This site on a bacterial WGR domain-containing protein poses a mixed chemical problem. A loop presents greasy leucine and phenylalanine side chains, while the neighbouring strands mix small hydrophobes with threonines and backbone groups that want hydrogen bonds. Aspartates add negative charge. The binder was a nanobody, numbered sequentially along its chain.

Target sequence: MIPVFSAHLEACDPAQNRWRSYRVEAGRDLFGTWVVAITFGRIGATRGRTVTYIAGDELGAQRLARACLQRRASAPRRIGVPYVTRELIDPEGWL

Starting nanobody: QVQLVESGGGLVQAGDSLTLSCAASGRTFGILIIGWFRQHPGKEREFVASILRYNGRTYYADSVKGRFTISRDDVKNMVYLQMNSLKPEDTAVYYCAALVALDGYSYNDSEVYWGQGTQVTVSS

Every structure and binding outcome here came from computer prediction, with nothing measured. Each step edited the parent sequence, meaning the best design up to then. Residues are the binder's unless marked as the target's.

At the start, Ile33, Phe37, Phe47, Ser50, Ala97, Leu99 and Val112 surrounded target Phe31, while CDR2 and CDR3 reached the adjacent surface.

## Step 1: positions 50 and 107

Serine 50 to methionine with tyrosine 107 to glutamate greatly weakened predicted binding. Ser50 had hydrogen-bonded to the backbone of target Phe31, which methionine's side chain cannot do. Tyr107 had hydrogen-bonded to target Asp29 and lain against target Val35, Thr52 and Ile54. No reliable complex emerged, but glutamate may have been repelled by that aspartate.

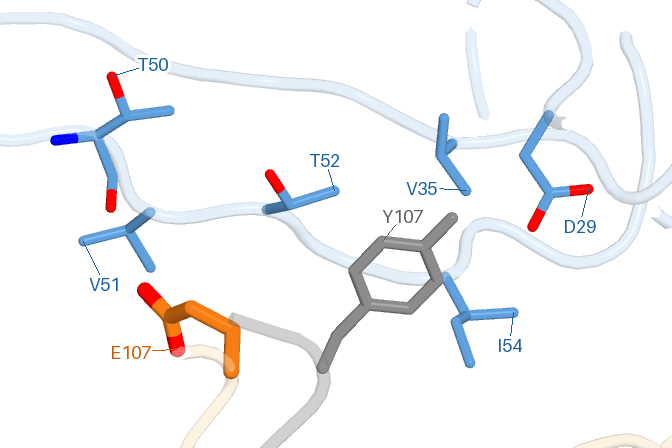
Tyrosine 107 (old, gray) to glutamate (new, orange), overlaid on the parent pose near target Asp29, Val35 and Ile54 (blue). Each close-up shows one of several predicted models, with close polar atoms joined by dashes; the text counts only contacts that most of the models share.

## Step 2: positions 35, 52, 59 and 99

With glycine 35 to leucine, leucine 52 to tryptophan, tyrosine 59 to threonine and leucine 99 to alanine, the complex was predicted to be far less stable. Leu52 had touched target Ile54, and Tyr59 had covered target Gly32, Thr33 and Gly56. No convincing pose remained. Adding bulk at 35 while removing it at 99 plausibly distorted the pocket for target Phe31.

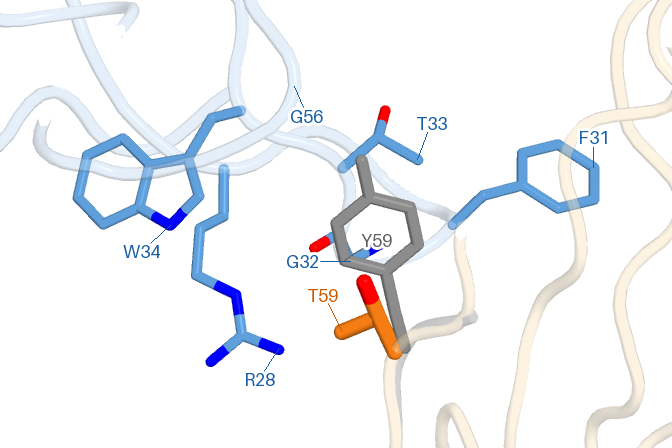
Tyrosine 59 to threonine, overlaid on the parent pose by target Gly32, Thr33 and Gly56.

## Step 3: positions 50, 57, 59 and 107

For serine 50 to threonine, arginine 57 to serine, tyrosine 59 to methionine and tyrosine 107 to lysine, predicted binding went down steeply. Arg57 in CDR2 had formed a salt bridge with target Asp57, which serine could not replace. Lysine might pair with target Asp29 but lacks tyrosine's flat packing face. The model could not place this variant confidently.

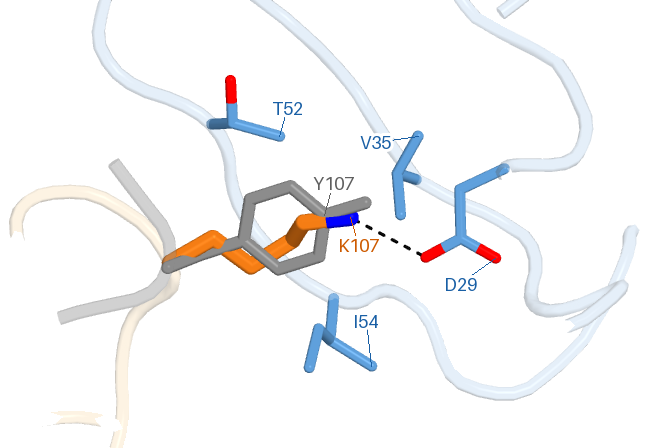
Tyrosine 107 to lysine, with target Asp29, Val35, Thr52 and Ile54.

## Step 4: positions 59 and 107

Next came tyrosine 59 to glutamine and tyrosine 107 to histidine. Modelled binding was severely diminished, and the docking became uncertain. Both replacements can hydrogen-bond, but they offer less nonpolar surface, and histidine may not span the distance between target Asp29 and Ile54.

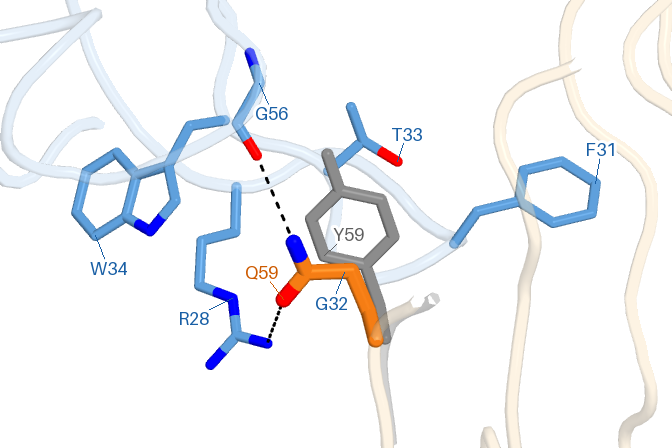
Tyrosine 59 to glutamine, with target Gly32, Thr33 and Gly56.

## Step 5: positions 50 and 98

Given serine 50 to threonine and alanine 98 to leucine, predicted affinity seemed about the same as the parent's. Threonine retained a hydroxyl and the bond to target Phe31's backbone, while position 98 only grazed that residue either way. Ile33 gained contact with target Ile54, but Tyr59 lost target Gly32 and Asn108 lost its bond to target Thr50. Neither edit was kept.

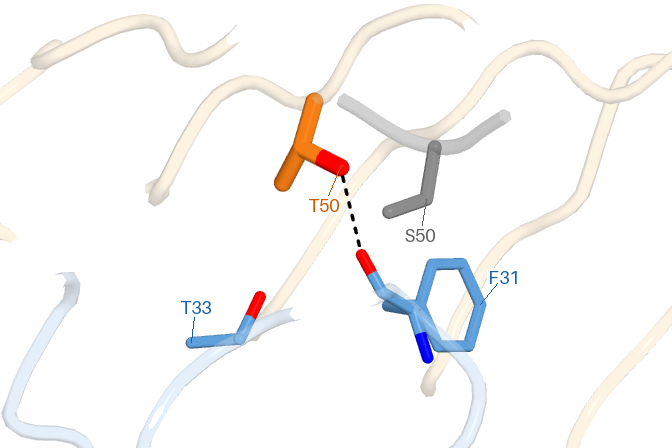
Serine 50 to threonine, with target Phe31 and Thr33.

## Step 6: positions 59 and 107

Tyrosine 59 to tryptophan plus tyrosine 107 to valine sharply weakened predicted binding, leaving no trustworthy pose. Both hydroxyls were gone, and with them presumably the bonds to target Gly56 and Asp29. Hydrophobic character alone appeared insufficient for this pair.

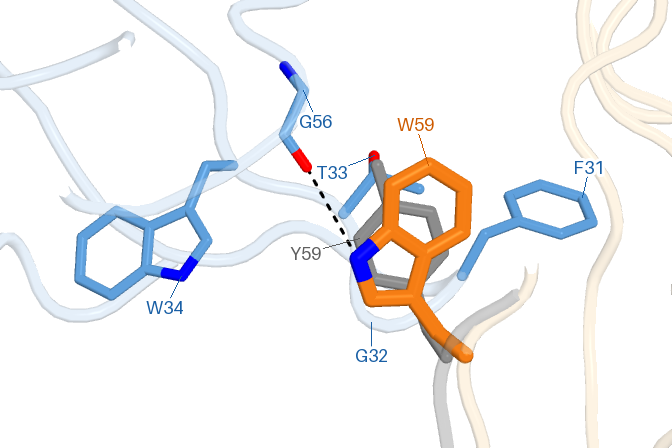
Tyrosine 59 to tryptophan, with target Gly32, Thr33 and Gly56.

## Step 7: positions 50, 57, 97 and 107

Once the binder acquired serine 50 to threonine, arginine 57 to glycine, alanine 97 to proline and tyrosine 107 to threonine, the modelled complex was much less stable, with no dependable geometry. Thr50 had been tolerated earlier, so suspicion fell on the missing charge, the missing ring, and a proline that could strain the base of CDR3 beside target Phe31.

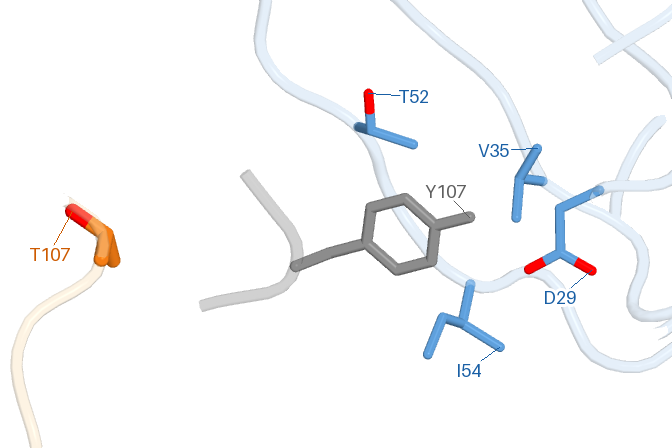
Tyrosine 107 to threonine, overlaid on the parent pose by target Asp29, Val35 and Ile54.

## Step 8: positions 33, 50, 52 and 59

With isoleucine 33 to glutamate, serine 50 to threonine, leucine 52 to isoleucine and tyrosine 59 to phenylalanine, predicted binding fell heavily. Ile33 in CDR1 had rested against target Phe31 and Thr33. Burying a carboxylate there, near target Asp29, would probably be costly, though no credible pose was available to check.

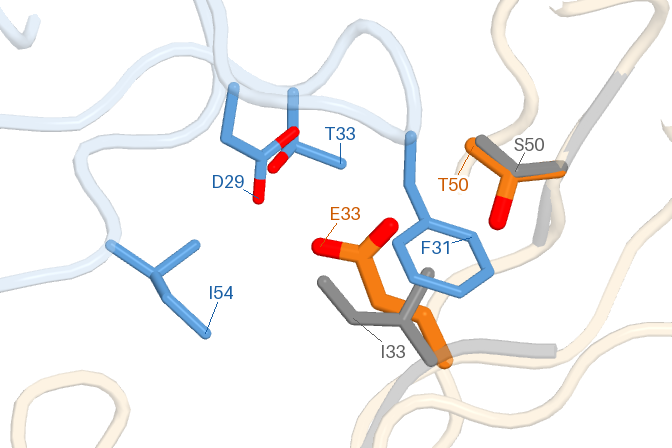
Isoleucine 33 to glutamate and serine 50 to threonine, overlaid on the parent pose by target Phe31 and Thr33.

## Step 9: positions 33, 35, 52 and 108

This step examined isoleucine 33 to phenylalanine, glycine 35 to methionine, leucine 52 to methionine and asparagine 108 to tyrosine. Computed binding was greatly diminished and the pose unresolved. Added bulk may have crowded target Phe31, and tyrosine was unlikely to reproduce Asn108's short hydrogen bonds to target Thr50 and Thr52.

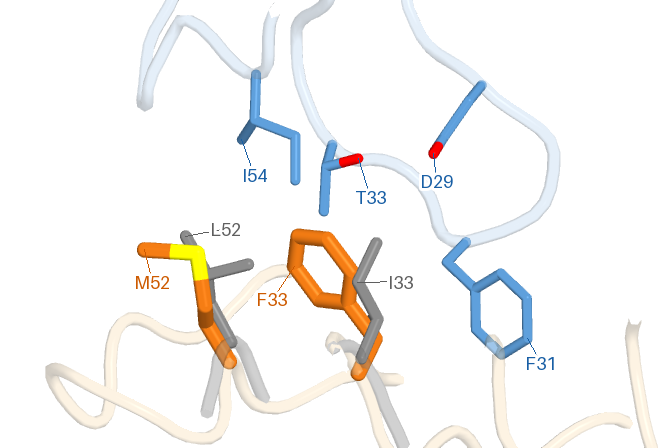
Isoleucine 33 to phenylalanine and leucine 52 to methionine, overlaid on the parent pose by target Phe31 and Ile54.

## Step 10: positions 29 and 108

With phenylalanine 29 to serine and asparagine 108 to aspartate, predicted affinity was higher. Asp108 kept the hydrogen bonds to target Thr52 and its backbone, and lay against target Thr50, Val51 and Thr52, although the backbone bond to target Thr50 disappeared. A carboxylate may accept hydrogen bonds more strongly here. Position 29 made no lasting contact, but an indirect effect remained possible. Both edits entered the parent sequence.

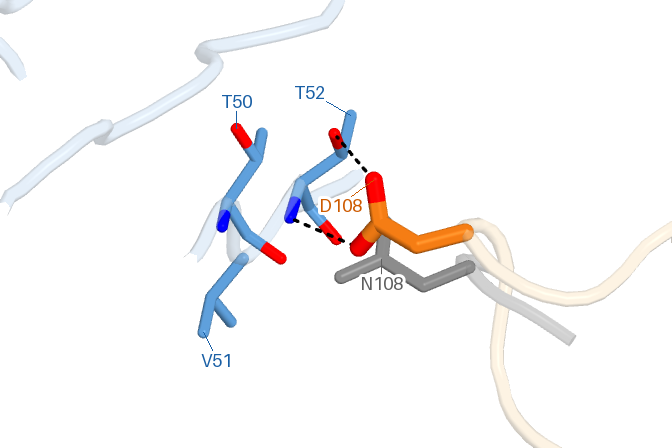
Asparagine 108 to aspartate, with target Thr50, Val51 and Thr52.

## Step 11: positions 53, 57, 108 and 110

Arginine 53 to methionine, arginine 57 to serine, aspartate 108 to serine and serine 110 to proline weakened predicted binding. Positions 53 and 110 stayed off the interface. Ser57 lost the salt bridge, Ser108 touched only target Val51, and Tyr107 slipped off target Asp29 and Val35. New contacts with target Tyr53 and Ile54 apparently could not compensate.

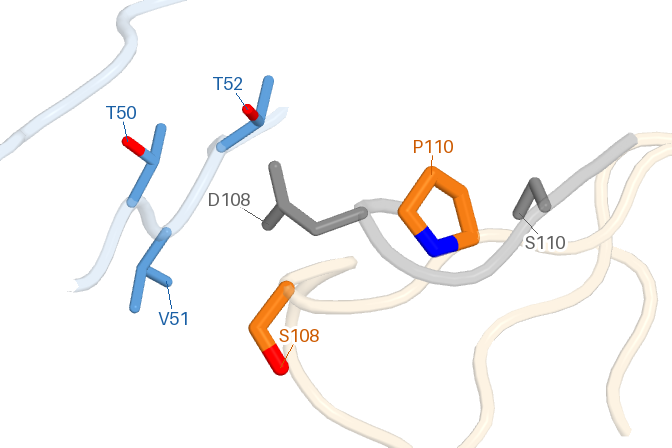
Aspartate 108 to serine and serine 110 to proline, with target Thr50, Val51 and Thr52.

## Step 12: positions 57, 98, 107 and 108

After arginine 57 to isoleucine, alanine 98 to glycine, tyrosine 107 to phenylalanine and aspartate 108 to asparagine, the complex was expected to be far less stable. Ile57 left the interface, and Asn108 kept only its backbone bond to target Thr52 and its contact with target Val51. Phe107 reached just target Ile54, suggesting that the hydroxyl's bond to target Asp29 had helped seat the whole ring.

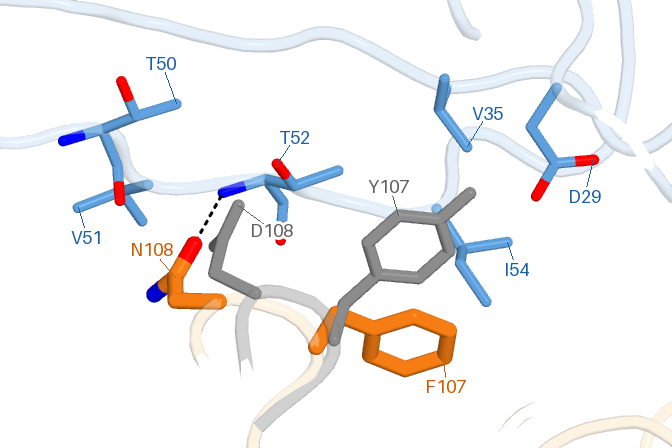
Aspartate 108 to asparagine and tyrosine 107 to phenylalanine, with target Asp29, Thr52 and Ile54.

## Step 13: positions 33 and 112

For isoleucine 33 to tyrosine and valine 112 to phenylalanine, computed binding dropped sharply. Tyr33 gained a hydrogen bond to target Asp29 and Phe112 reached target Leu30. However, position 33 lost target Thr33, Leu99 lost target Phe31, and Arg57 stopped resting on target Gly56. The larger rings probably disturbed an already snug pocket.

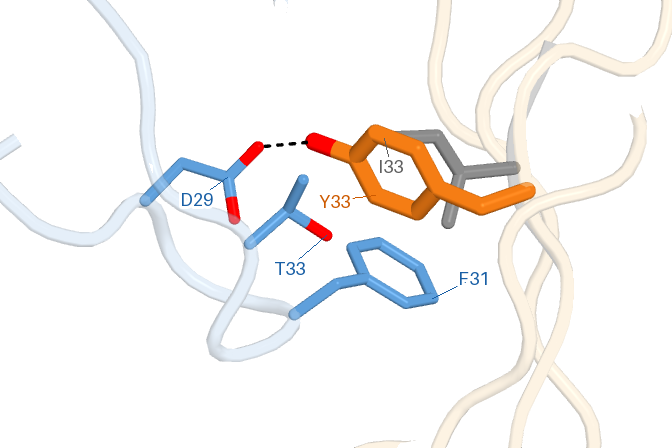
Isoleucine 33 to tyrosine, with target Asp29, Phe31 and Thr33.

## Step 14: positions 33, 34, 35 and 52

Here the edits were isoleucine 33 to leucine, isoleucine 34 to phenylalanine, glycine 35 to tryptophan and leucine 52 to asparagine. Predicted binding was strongly diminished, with no reliable docking. Gly35 had only brushed target Phe31, but its lack of a side chain may have left room for that ring. Asparagine also offered target Ile54 a more polar partner.

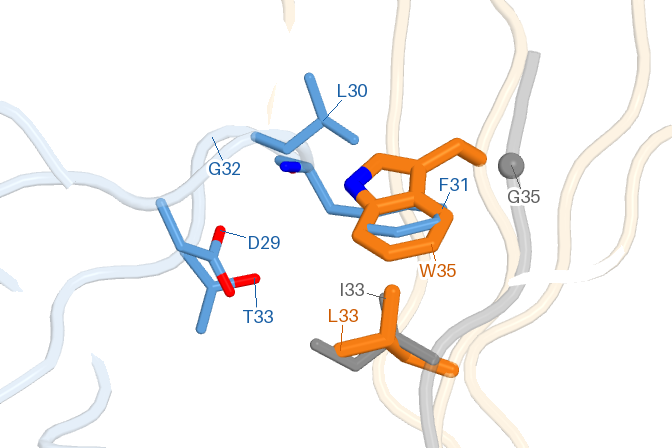
Isoleucine 33 to leucine and glycine 35 to tryptophan, overlaid on the parent pose by target Phe31 and Thr33.

## Step 15: positions 35, 59, 97 and 99

With glycine 35 to valine, tyrosine 59 to alanine, alanine 97 to arginine and leucine 99 to valine, modelled affinity was much lower and no pose was convincing. Three edits bordered target Phe31, where a long, charged arginine in place of Ala97 seemed especially hard to accommodate.

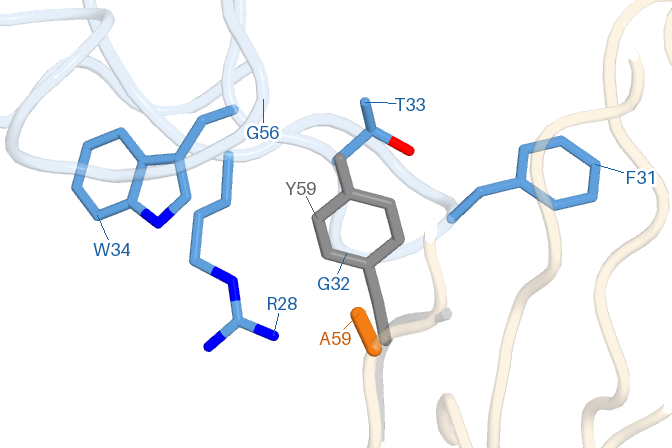
Tyrosine 59 to alanine, overlaid on the parent pose by target Gly32, Thr33 and Gly56.

## Step 16: positions 53, 54, 55 and 59

Arginine 53 to isoleucine, tyrosine 54 to serine, asparagine 55 to serine and tyrosine 59 to serine improved predicted binding. The first three had no persistent target contact before or after. Ser59 traded tyrosine's packing and bond to target Gly56 for a backbone bond to target Gly32, and Leu32 gained contact with target Ile54. CDR2 may have settled more comfortably, though no single edit could take the credit. Tyr59 was thus dispensable in this setting, and all four edits were carried forward.

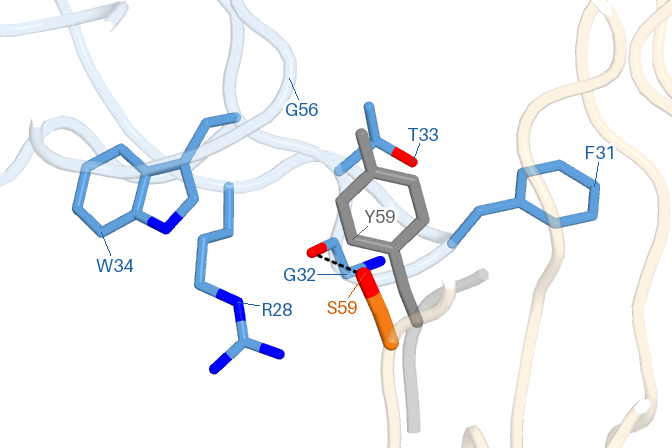
Tyrosine 59 to serine, with target Gly32, Thr33 and Gly56.

## Step 17: positions 54 and 104

With serine 54 to isoleucine and glycine 104 to proline, the predicted complex was far less stable. Neither position steadily touched the target in either form, so contacts did not explain it. Proline may have restricted the shape of CDR3.

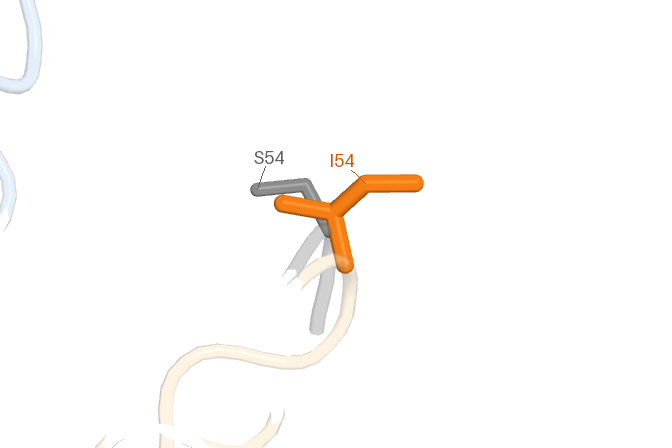
Serine 54 to isoleucine, with no target residue close enough to draw.

## Step 18: positions 52 and 57

For leucine 52 to phenylalanine and arginine 57 to asparagine, predicted binding went down. Phe52 still met target Ile54, but the short, neutral Asn57 hardly reached target Gly56 and Asp57. The lost salt bridge was the likelier cause.

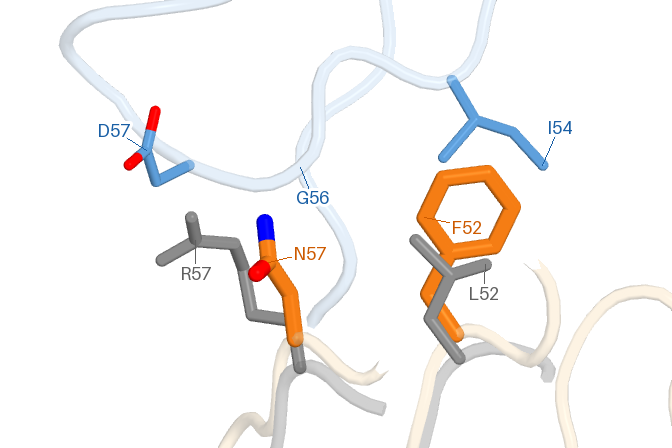
Leucine 52 to phenylalanine and arginine 57 to asparagine, with target Ile54, Gly56 and Asp57.

## What the predictions favor

The best design came from step 16 and carried Ser29, Ile53, Ser54, Ser55, Ser59 and Asp108. It was predicted to bind far better than the start, with moderate confidence in its interface.

Final nanobody: QVQLVESGGGLVQAGDSLTLSCAASGRTSGILIIGWFRQHPGKEREFVASILISSGRTSYADSVKGRFTISRDDVKNMVYLQMNSLKPEDTAVYYCAALVALDGYSYDDSEVYWGQGTQVTVSS

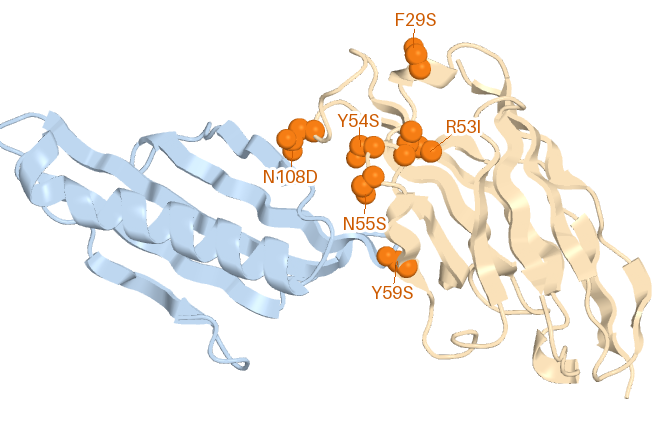
The final complex, with the target pale blue, the binder pale orange and the changed side chains as orange spheres.

Since edits always came in groups, single-position preferences are inferences. The predictions favored a snug hydrophobic pocket for target Phe31, lined by Ile33, Phe37, Phe47, Ala97, Leu99 and Val112, with glycine left at 35. Leu32 and Leu52 supplied aliphatic cover for target Ile54.

Around that core, they favored small hydroxyl side chains at 50 and 59 for the target's loop backbone, arginine at 57 for target Asp57, and aspartate at 108 for target Thr52. At 107 they favored tyrosine, whose ring covered the target strands while its hydroxyl reached target Asp29.

The changes to avoid, by these predictions, were bulk or charge in the pocket, replacement of Arg57 or Tyr107, and possibly proline in CDR3, which appeared only in lower-ranked variants.